# Shaping a nanobody against KhpA

The nanobody covers an acidic face of KhpA, a bacterial RNA-binding protein, where a helix runs beside an exposed strand and a short turn links the two.

Target: MADQVEDIVSLVESVVVPLIDYPDEFEIVGNETDGTLLVEMRVNPEDAGKVIGRQGRVIKAIRTLARAAASRANMHVEVELLD

Starting nanobody: QVQLQESGGGLVMTGGSLRLSCAVSGRTYNVRSMAWFRQAPGKEREFVSGMIFILGLTYSADSVKDRFTISRDKTKNTVYLQMNSLKPEDTAVYYCAAARSVLIVGLVNPERYHYWGQGTQVTVSS

Here is the predicted structure of the unmutated complex.
């Protein structure tokens, strides 16, 4: 369980960190409850657009990858970018 | 939700070696960077050595970089500080610290760390 959660959090991190200019202000936390993992991120406001992408295309791709990984672990995942 | 527990401190002669351990428990998957800091009596807490997990990068203060090595055993959720060629100037309380952030620039800044251990005393005698 903890290893699978770590893998999903690390996957999201590995995609996001190369996209942003201020990695020191990047935070990511997971909270797993009853087979659902909530992954919450914070970035510098100047990086938010890079993580969201045009029409949300980047964050949507991140969610797709995270859900595929979580499904293999029989987990549901939500990925949110916080203000 | 993350707890850090240091061990391995003690009394050692000049030129000796010690290995400090920092066991991480709780929501370990939320730790992105870790570092060792030290504080001698009457002095400010200072950075010793740190690690950014995703990048596999380590940095050490110039005063220790040839003598101290930070490492990680992911299977045990433990970070180590191998201290060789110890000097009396290394005498301090050593703290491990952990952050939820990837701290490339801020690795040396204690204000950037969210979780701290209670510290372990290292005493290097002549």
């Amino acid at each position: 369980m903890a290893d699978q959660v770590e893998d999903i959090v690390s996957l999201v991190e590995s995609v996001v960190v190369p996209l942003i200019d201020y990695p020191d202000e990047f935070e990511i936390v997971g909270n797993e409850t009853d087979g659902t993992l909530l992954v919450e991120m914070r970035v510098n406001p100047e990086d938010a657009g890079k993580v969201i992408g045009r029409q949300g295309r980047v964050i949507k791709a991140i969610r797709t990858l995270a859900r595929a990984a979580a499904s293999r672990a029989n987990m549901h995942v939500e990925v949110e970018l916080l203000d | 939700q993350v707890q850090l527990q240091e061990s391995g401190g003690g009394l050692v002669m000049t030129g000796g070696s010690l290995r400090l351990s920092c066991a991480v428990s709780g929501r370990t998957y939320n730790v992105r960077s870790m570092a060792w800091f030290r504080q001698a009596p009457g002095k400010e807490r200072e950075f010793v050595s740190g690690m950014i997990f995703i990048l596999g990068l380590t940095y050490s203060a110039d005063s220790v970089k040839d003598r101290f090595t930070i490492s990680r055993d992911k299977t045990k959720n433990t970070v180590y500080l191998q201290m060789n060629s110890l000097k009396p100037e290394d005498t301090a309380v050593y703290y491990c610290a952990a952050a939820r952030s990837v701290l490339i620039v801020g690795l040396v800044n204690p204000e950037r760390y969210h979780y701290w251990g209670q510290g372990t005393q290292v005493t290097v005698s002549s």

All structures and binding changes here are computed, not measured. Numbering is sequential along each chain, without an antibody scheme. Each mutant is built on the best design so far; mutated residues are the binder's, and their contact partners the target's.

## Y29W + I54V

Per the model, binding moves upward after Y29W + I54V. In CDR1, Trp29 keeps tyrosine's contacts with target Val5, Glu6 and Gly30, adds Ala2 and Val9, and hydrogen-bonds to the Gly30 backbone. In CDR2, Val54 meets Glu13 and Ser14 as isoleucine did. The broader ring is the likelier cause, though it is not tested alone. Both mutations are kept.

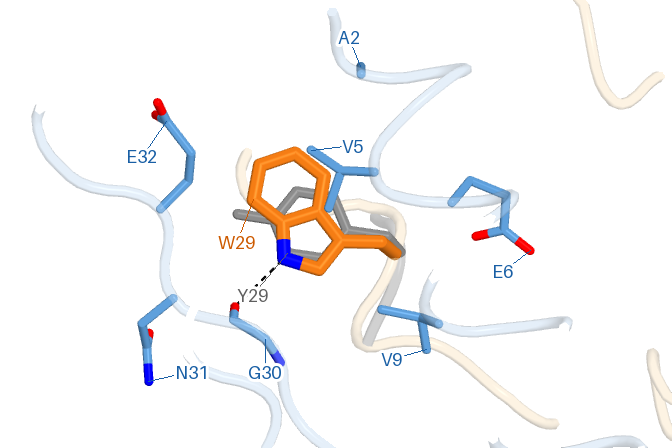
Y29W near Ala2, Val5, Val9 and Gly30, with the old side chain gray, the new orange and target residues blue. The close-ups each come from a single predicted structure, whose polar contacts are dashed; only those that persist from model to model count as bonds in the text.

## W29H + R32K

W29H + R32K is predicted to reduce affinity sharply and is discarded. Trp29 covered the helix, while Arg32, also in CDR1, formed salt bridges with target Glu6 and Glu13. A smaller ring and a single amine may not span these sites, but the mutant cannot be placed reliably.

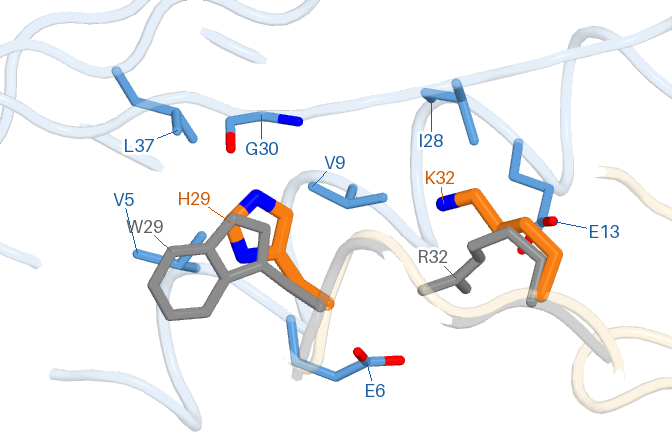
W29H + R32K overlaid on the earlier pose, near target Val5, Glu6 and Glu13.

## W29Y + R100N

W29Y + R100N gives a predicted loss and is dropped. Tyr29 gives up target Ala2 and Val9. In CDR3, Asn100 keeps the backbone pairing with Ile28 but loses arginine's salt bridge to Glu27. Target Glu6 also switches from binder Arg32 to Arg72, so several causes are possible.

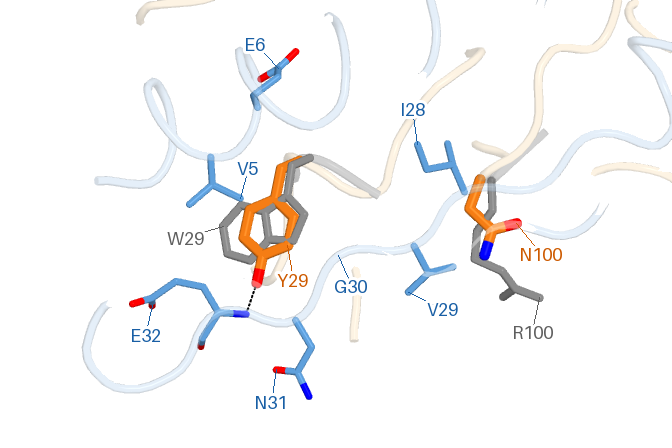
W29Y + R100N beside target Val5, Glu6, Ile28 and Val29.

## W29I + R100P

W29I + R100P seems to diminish modelled affinity greatly and is rejected. No dependable pose emerges. Proline lacks the amide hydrogen that pairing with target Ile28 may require, and isoleucine offers the helix less surface than tryptophan.

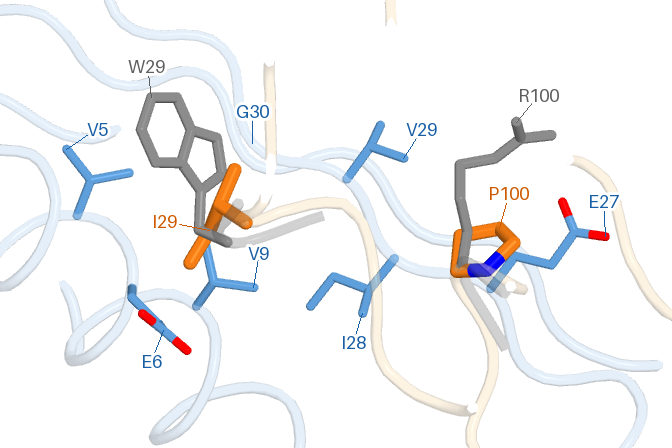
W29I + R100P near target Val5, Val9, Glu27 and Ile28.

## W29A + V102I

For W29A + V102I, the prediction is a large loss, so neither stays. Alanine removes the ring that lay on the helix, and isoleucine enlarges a CDR3 side chain resting against target Glu13. The pose is too uncertain to show which matters more.

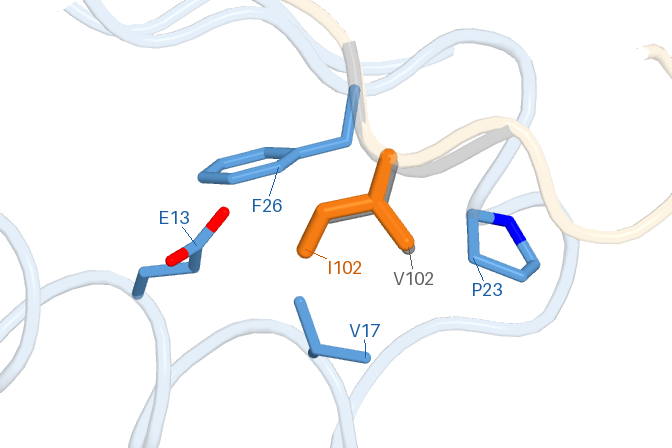
V102I overlaid on the earlier pose, near target Glu13, Val17 and Phe26.

## V102Y

Modelled binding falls steeply after V102Y, and valine stays. Val102 sits against target Glu13, where I suspect there is too little room for a phenol ring, although the mutant yields no trustworthy structure to confirm it.

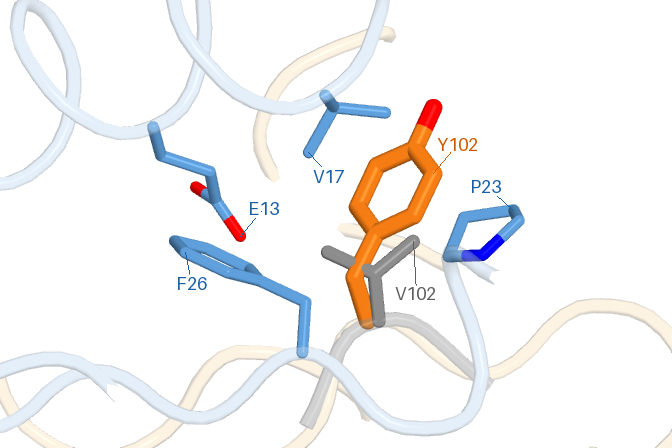
V102Y among target Glu13, Val17, Pro23 and Phe26.

## R100S

R100S is predicted to enhance affinity and is carried forward. Serine gives up the salt bridge to target Glu27 and the contact with Val29, but nestles against Glu27 and still pairs with the Ile28 backbone. Binder Val102 gains packing and a backbone hydrogen bond with Phe26. A shorter side chain probably lets CDR3 settle along the strand.

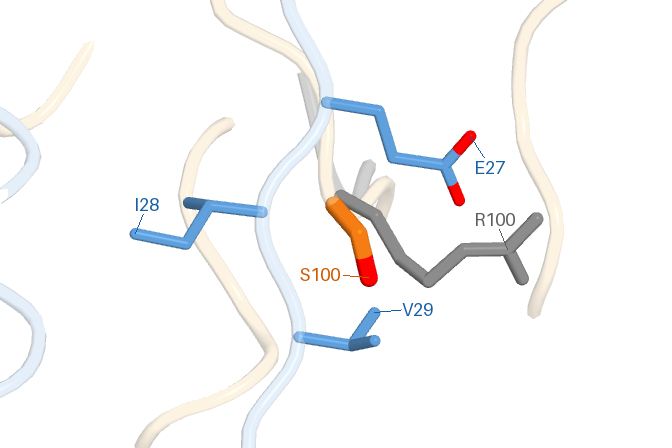
R100S beside target Glu27, Ile28 and Val29.

## R27K + S101M

R27K + S101M brings a predicted gain, and both are retained. In CDR1, Lys27 preserves arginine's hydrogen bond to target Asn31. Met101 trades serine's bond to the Phe26 backbone for packing against Phe26 and Glu27, and binder Ser100 now hydrogen-bonds to Glu27. The new contacts point to methionine without isolating its effect.

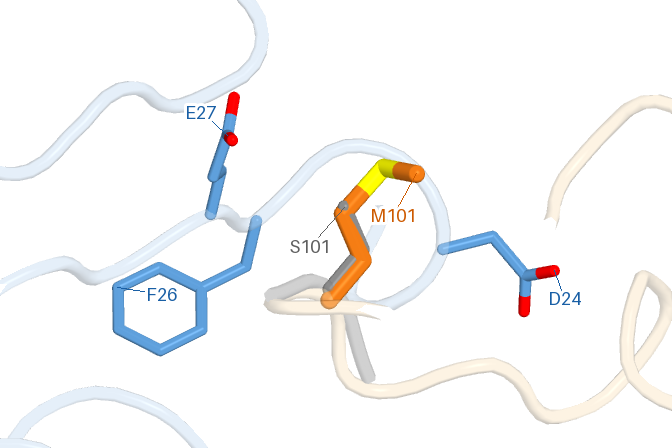
S101M beside target Asp24, Phe26 and Glu27.

## N30H + R112S

N30H + R112S appears to weaken computed affinity severely and is set aside. In CDR1, His30 keeps asparagine's contacts with target Val29 and Gly30. In CDR3, Ser112 loses both the salt bridge and the hydrogen bond that arginine made to Asp24, which looks the costlier change.

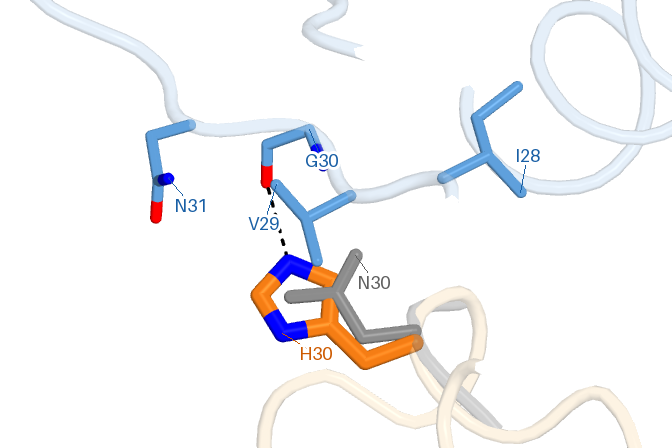
N30H beside target Val29 and Gly30.

## I104V + V105D

The predicted outcome of I104V + V105D is a gain, and both are adopted. Val104 still touches target Pro23, and both CDR3 positions keep their backbone hydrogen bonds to Asp24. Binder Val102 adds another, which may help. Yet Asp105 puts a like charge near Asp24 and binder Arg112 loses its salt bridge, so the contacts explain this result poorly.

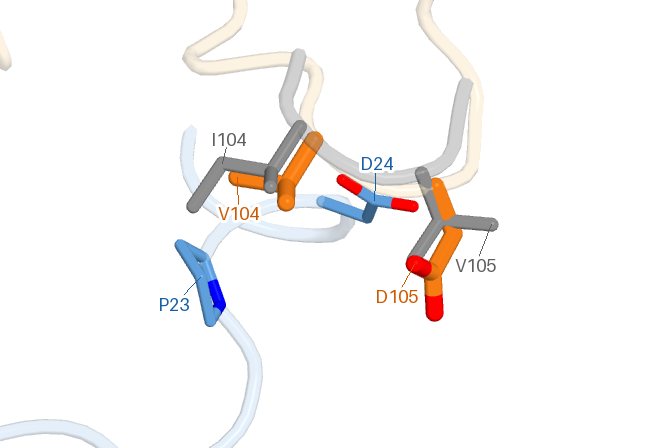
I104V + V105D beside target Pro23 and Asp24.

## V54K

In the model, binding drops sharply after V54K, so valine remains. Where Val54 touched only target Glu13, lysine also hydrogen-bonds to Ser10 and Ser14. However, binder Arg32 loses its bond to Ser10, and Val102 its bond to Asp24. The added charge may unsettle Arg32, even on this acidic surface.

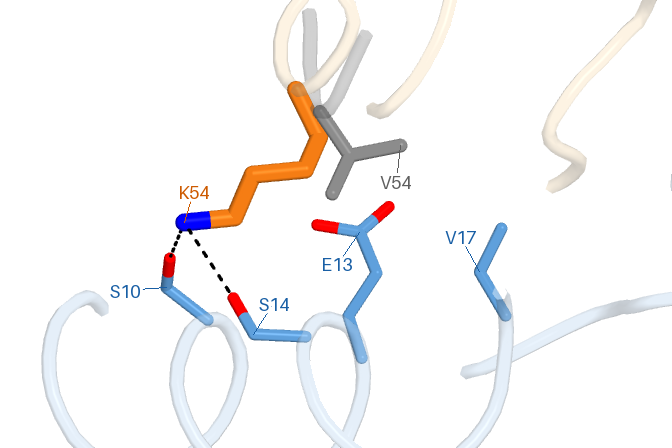
V54K against target Ser10, Glu13 and Ser14.

## V54W + S100G

V54W + S100G is affinity-reducing in the model and is not kept. Trp54 reaches beyond target Glu13 to Val17 and Pro18, but Gly100 only grazes the strand, losing serine's bonds to Glu27 and Ile28. A looser CDR3 may outweigh the extra packing.

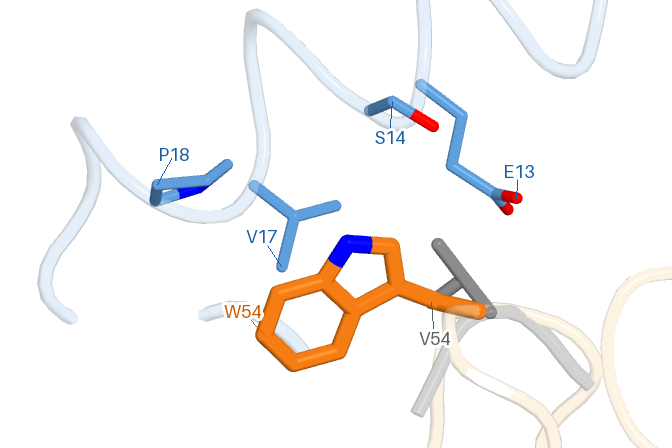
V54W near target Glu13, Val17 and Pro18.

## W29S + R32Y

W29S + R32Y produces a large predicted loss and is discarded. The binder's placement becomes uncertain, plausibly because it loses both the ring covering target Val5 and Val9 and the charge pairing with Glu6 and Glu13.

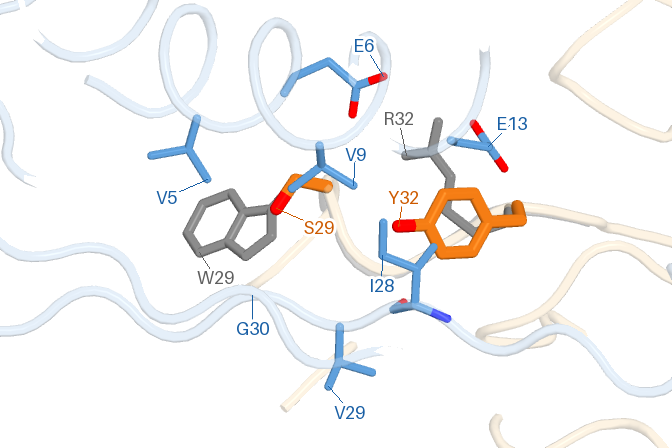
W29S + R32Y overlaid on the earlier pose, near target Glu6, Val9 and Glu13.

## A99S + M101S

A99S + M101S seems to leave predicted affinity about intact, and the best design so far stands. CDR3 position 99 makes no lasting contact either way. Ser101 exchanges methionine's packing for a hydrogen bond to the target's Phe26 backbone, apparently a fair trade here.

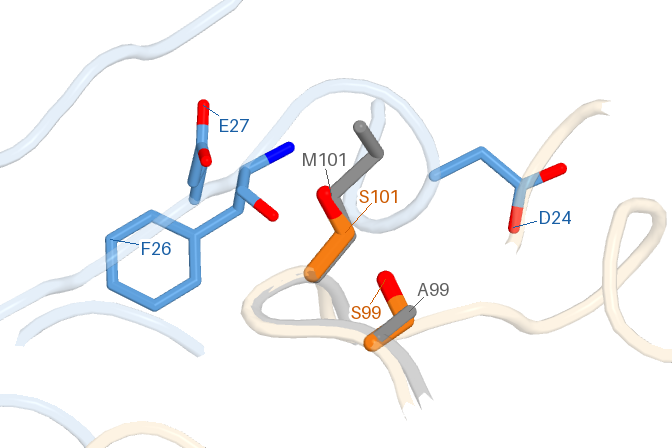
A99S + M101S with target Asp24, Phe26 and Glu27.

## V102M + R112L

For V102M + R112L, a large loss is predicted, and neither is kept. Met102 shifts its packing from target Glu13 and Phe26 to Val17 and Pro23, dropping its backbone bond to Asp24. Leu112 also lets go of Asp24, so both may loosen the grip on the turn.

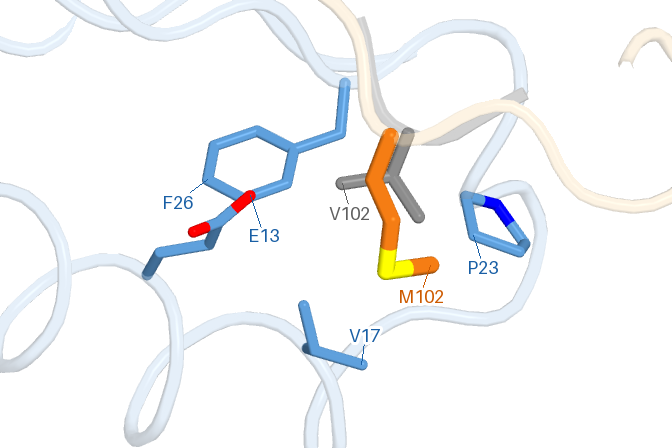
V102M among target Glu13, Val17, Pro23 and Phe26.

## W29Y + M101S

Computed binding moves downward after W29Y + M101S, which is dropped. Tyr29 loses target Ala2, Val9 and the hydrogen bond to Gly30, while Ser101 merely brushes the surface that methionine covered. Since M101S was tolerated alongside A99S, I suspect the smaller ring.

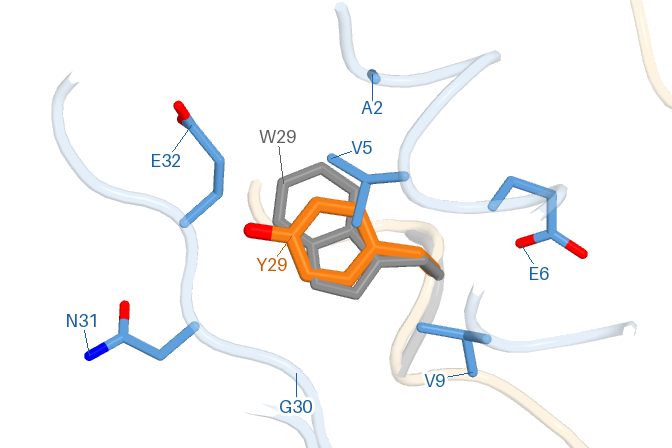
W29Y near target Ala2, Val5, Val9 and Gly30.

## R32Y + G106N

R32Y + G106N is expected to reduce affinity heavily and is rejected. Tyrosine cannot replace the salt bridges to target Glu6 and Glu13, and asparagine may distort CDR3 where Gly106 bonds to Asp24. Without a reliable pose, both remain conjecture.

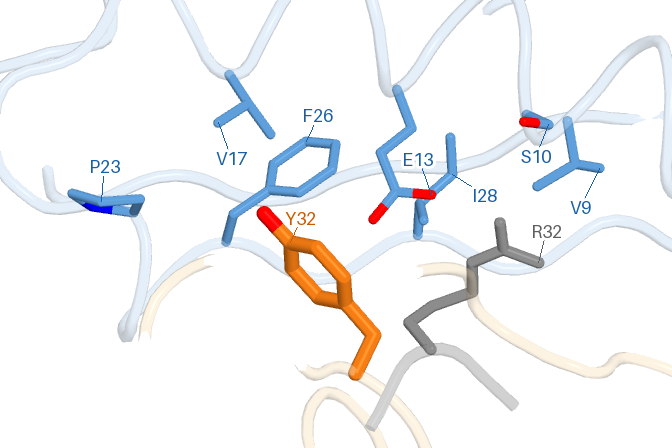
R32Y near target Ser10, Glu13 and Ile28.

## S100Q + M101T

S100Q + M101T leads to a steep predicted loss and is set aside. Gln100 still hydrogen-bonds to target Glu27, and Thr101 touches the same residues as methionine. But the backbone bonds from binder position 100 to Ile28 and from Val102 to Phe26 disappear, suggesting that CDR3 lifts off the strand.

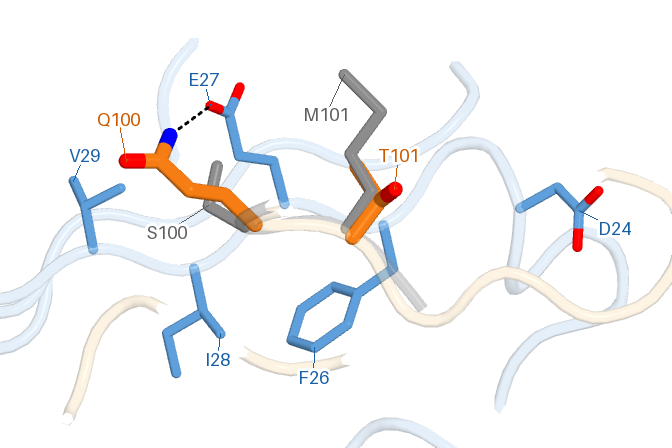
S100Q + M101T along target Phe26, Glu27 and Ile28.

## D105R + R112F

D105R + R112F seems to diminish modelled affinity and is not adopted. Arg105 replaces the like-charge pairing at target Asp24 with a salt bridge, but Phe112 loses arginine's hydrogen bond to that residue's backbone. That loss may outweigh the better charge match.

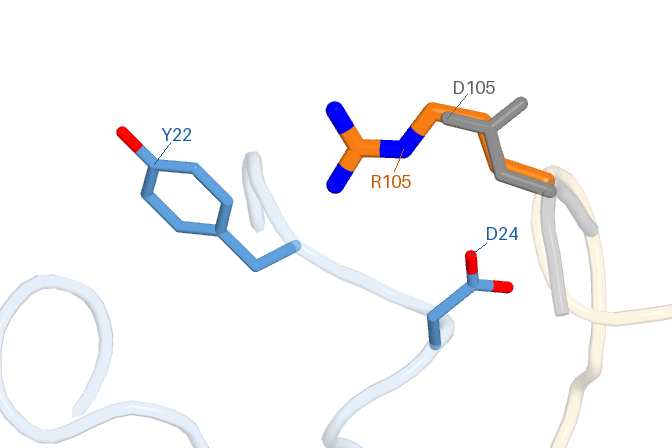
D105R beside target Tyr22 and Asp24.

## The resulting design

The best design carries R27K + Y29W + I54V + R100S + S101M + I104V + V105D. It is predicted to bind far better than the starting nanobody, with a confidently modelled interface.

Final nanobody: QVQLQESGGGLVMTGGSLRLSCAVSGKTWNVRSMAWFRQAPGKEREFVSGMIFVLGLTYSADSVKDRFTISRDKTKNTVYLQMNSLKPEDTAVYYCAAASMVLVDGLVNPERYHYWGQGTQVTVSS

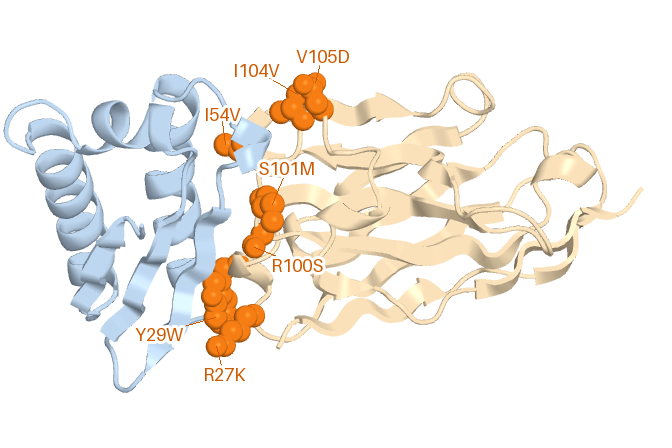
The final complex, with the target pale blue, the binder pale orange and mutated side chains as orange spheres.

## What KhpA wants from a binder

On the helix, the predictions favor a broad aromatic at binder position 29, with tryptophan reaching target Ala2, Val5 and Val9, and arginine at 32 spanning Glu6 and Glu13. Every mutant replacing either fares worse, though always with a second mutation. Binder position 54 suits a compact valine; lysine is one to avoid.

Along the strand, they favor backbone pairing with target Phe26 and Ile28, supported by a small serine at binder position 100 and valine at 102. Larger residues at 102 fare badly, as do mutants carrying proline, glycine or glutamine at 100. Position 101 accepts methionine or, in one setting, serine.

At the turn, they favor hydrogen bonds to target Asp24 from the backbone of binder residues 102 and 104 to 106, and keeping Arg112, although it too is only changed in pairs. Salt bridges to target Asp24 and Glu27 appear dispensable, so the predictions favor side chains that preserve CDR3's backbone fit over those that simply match the target's charge.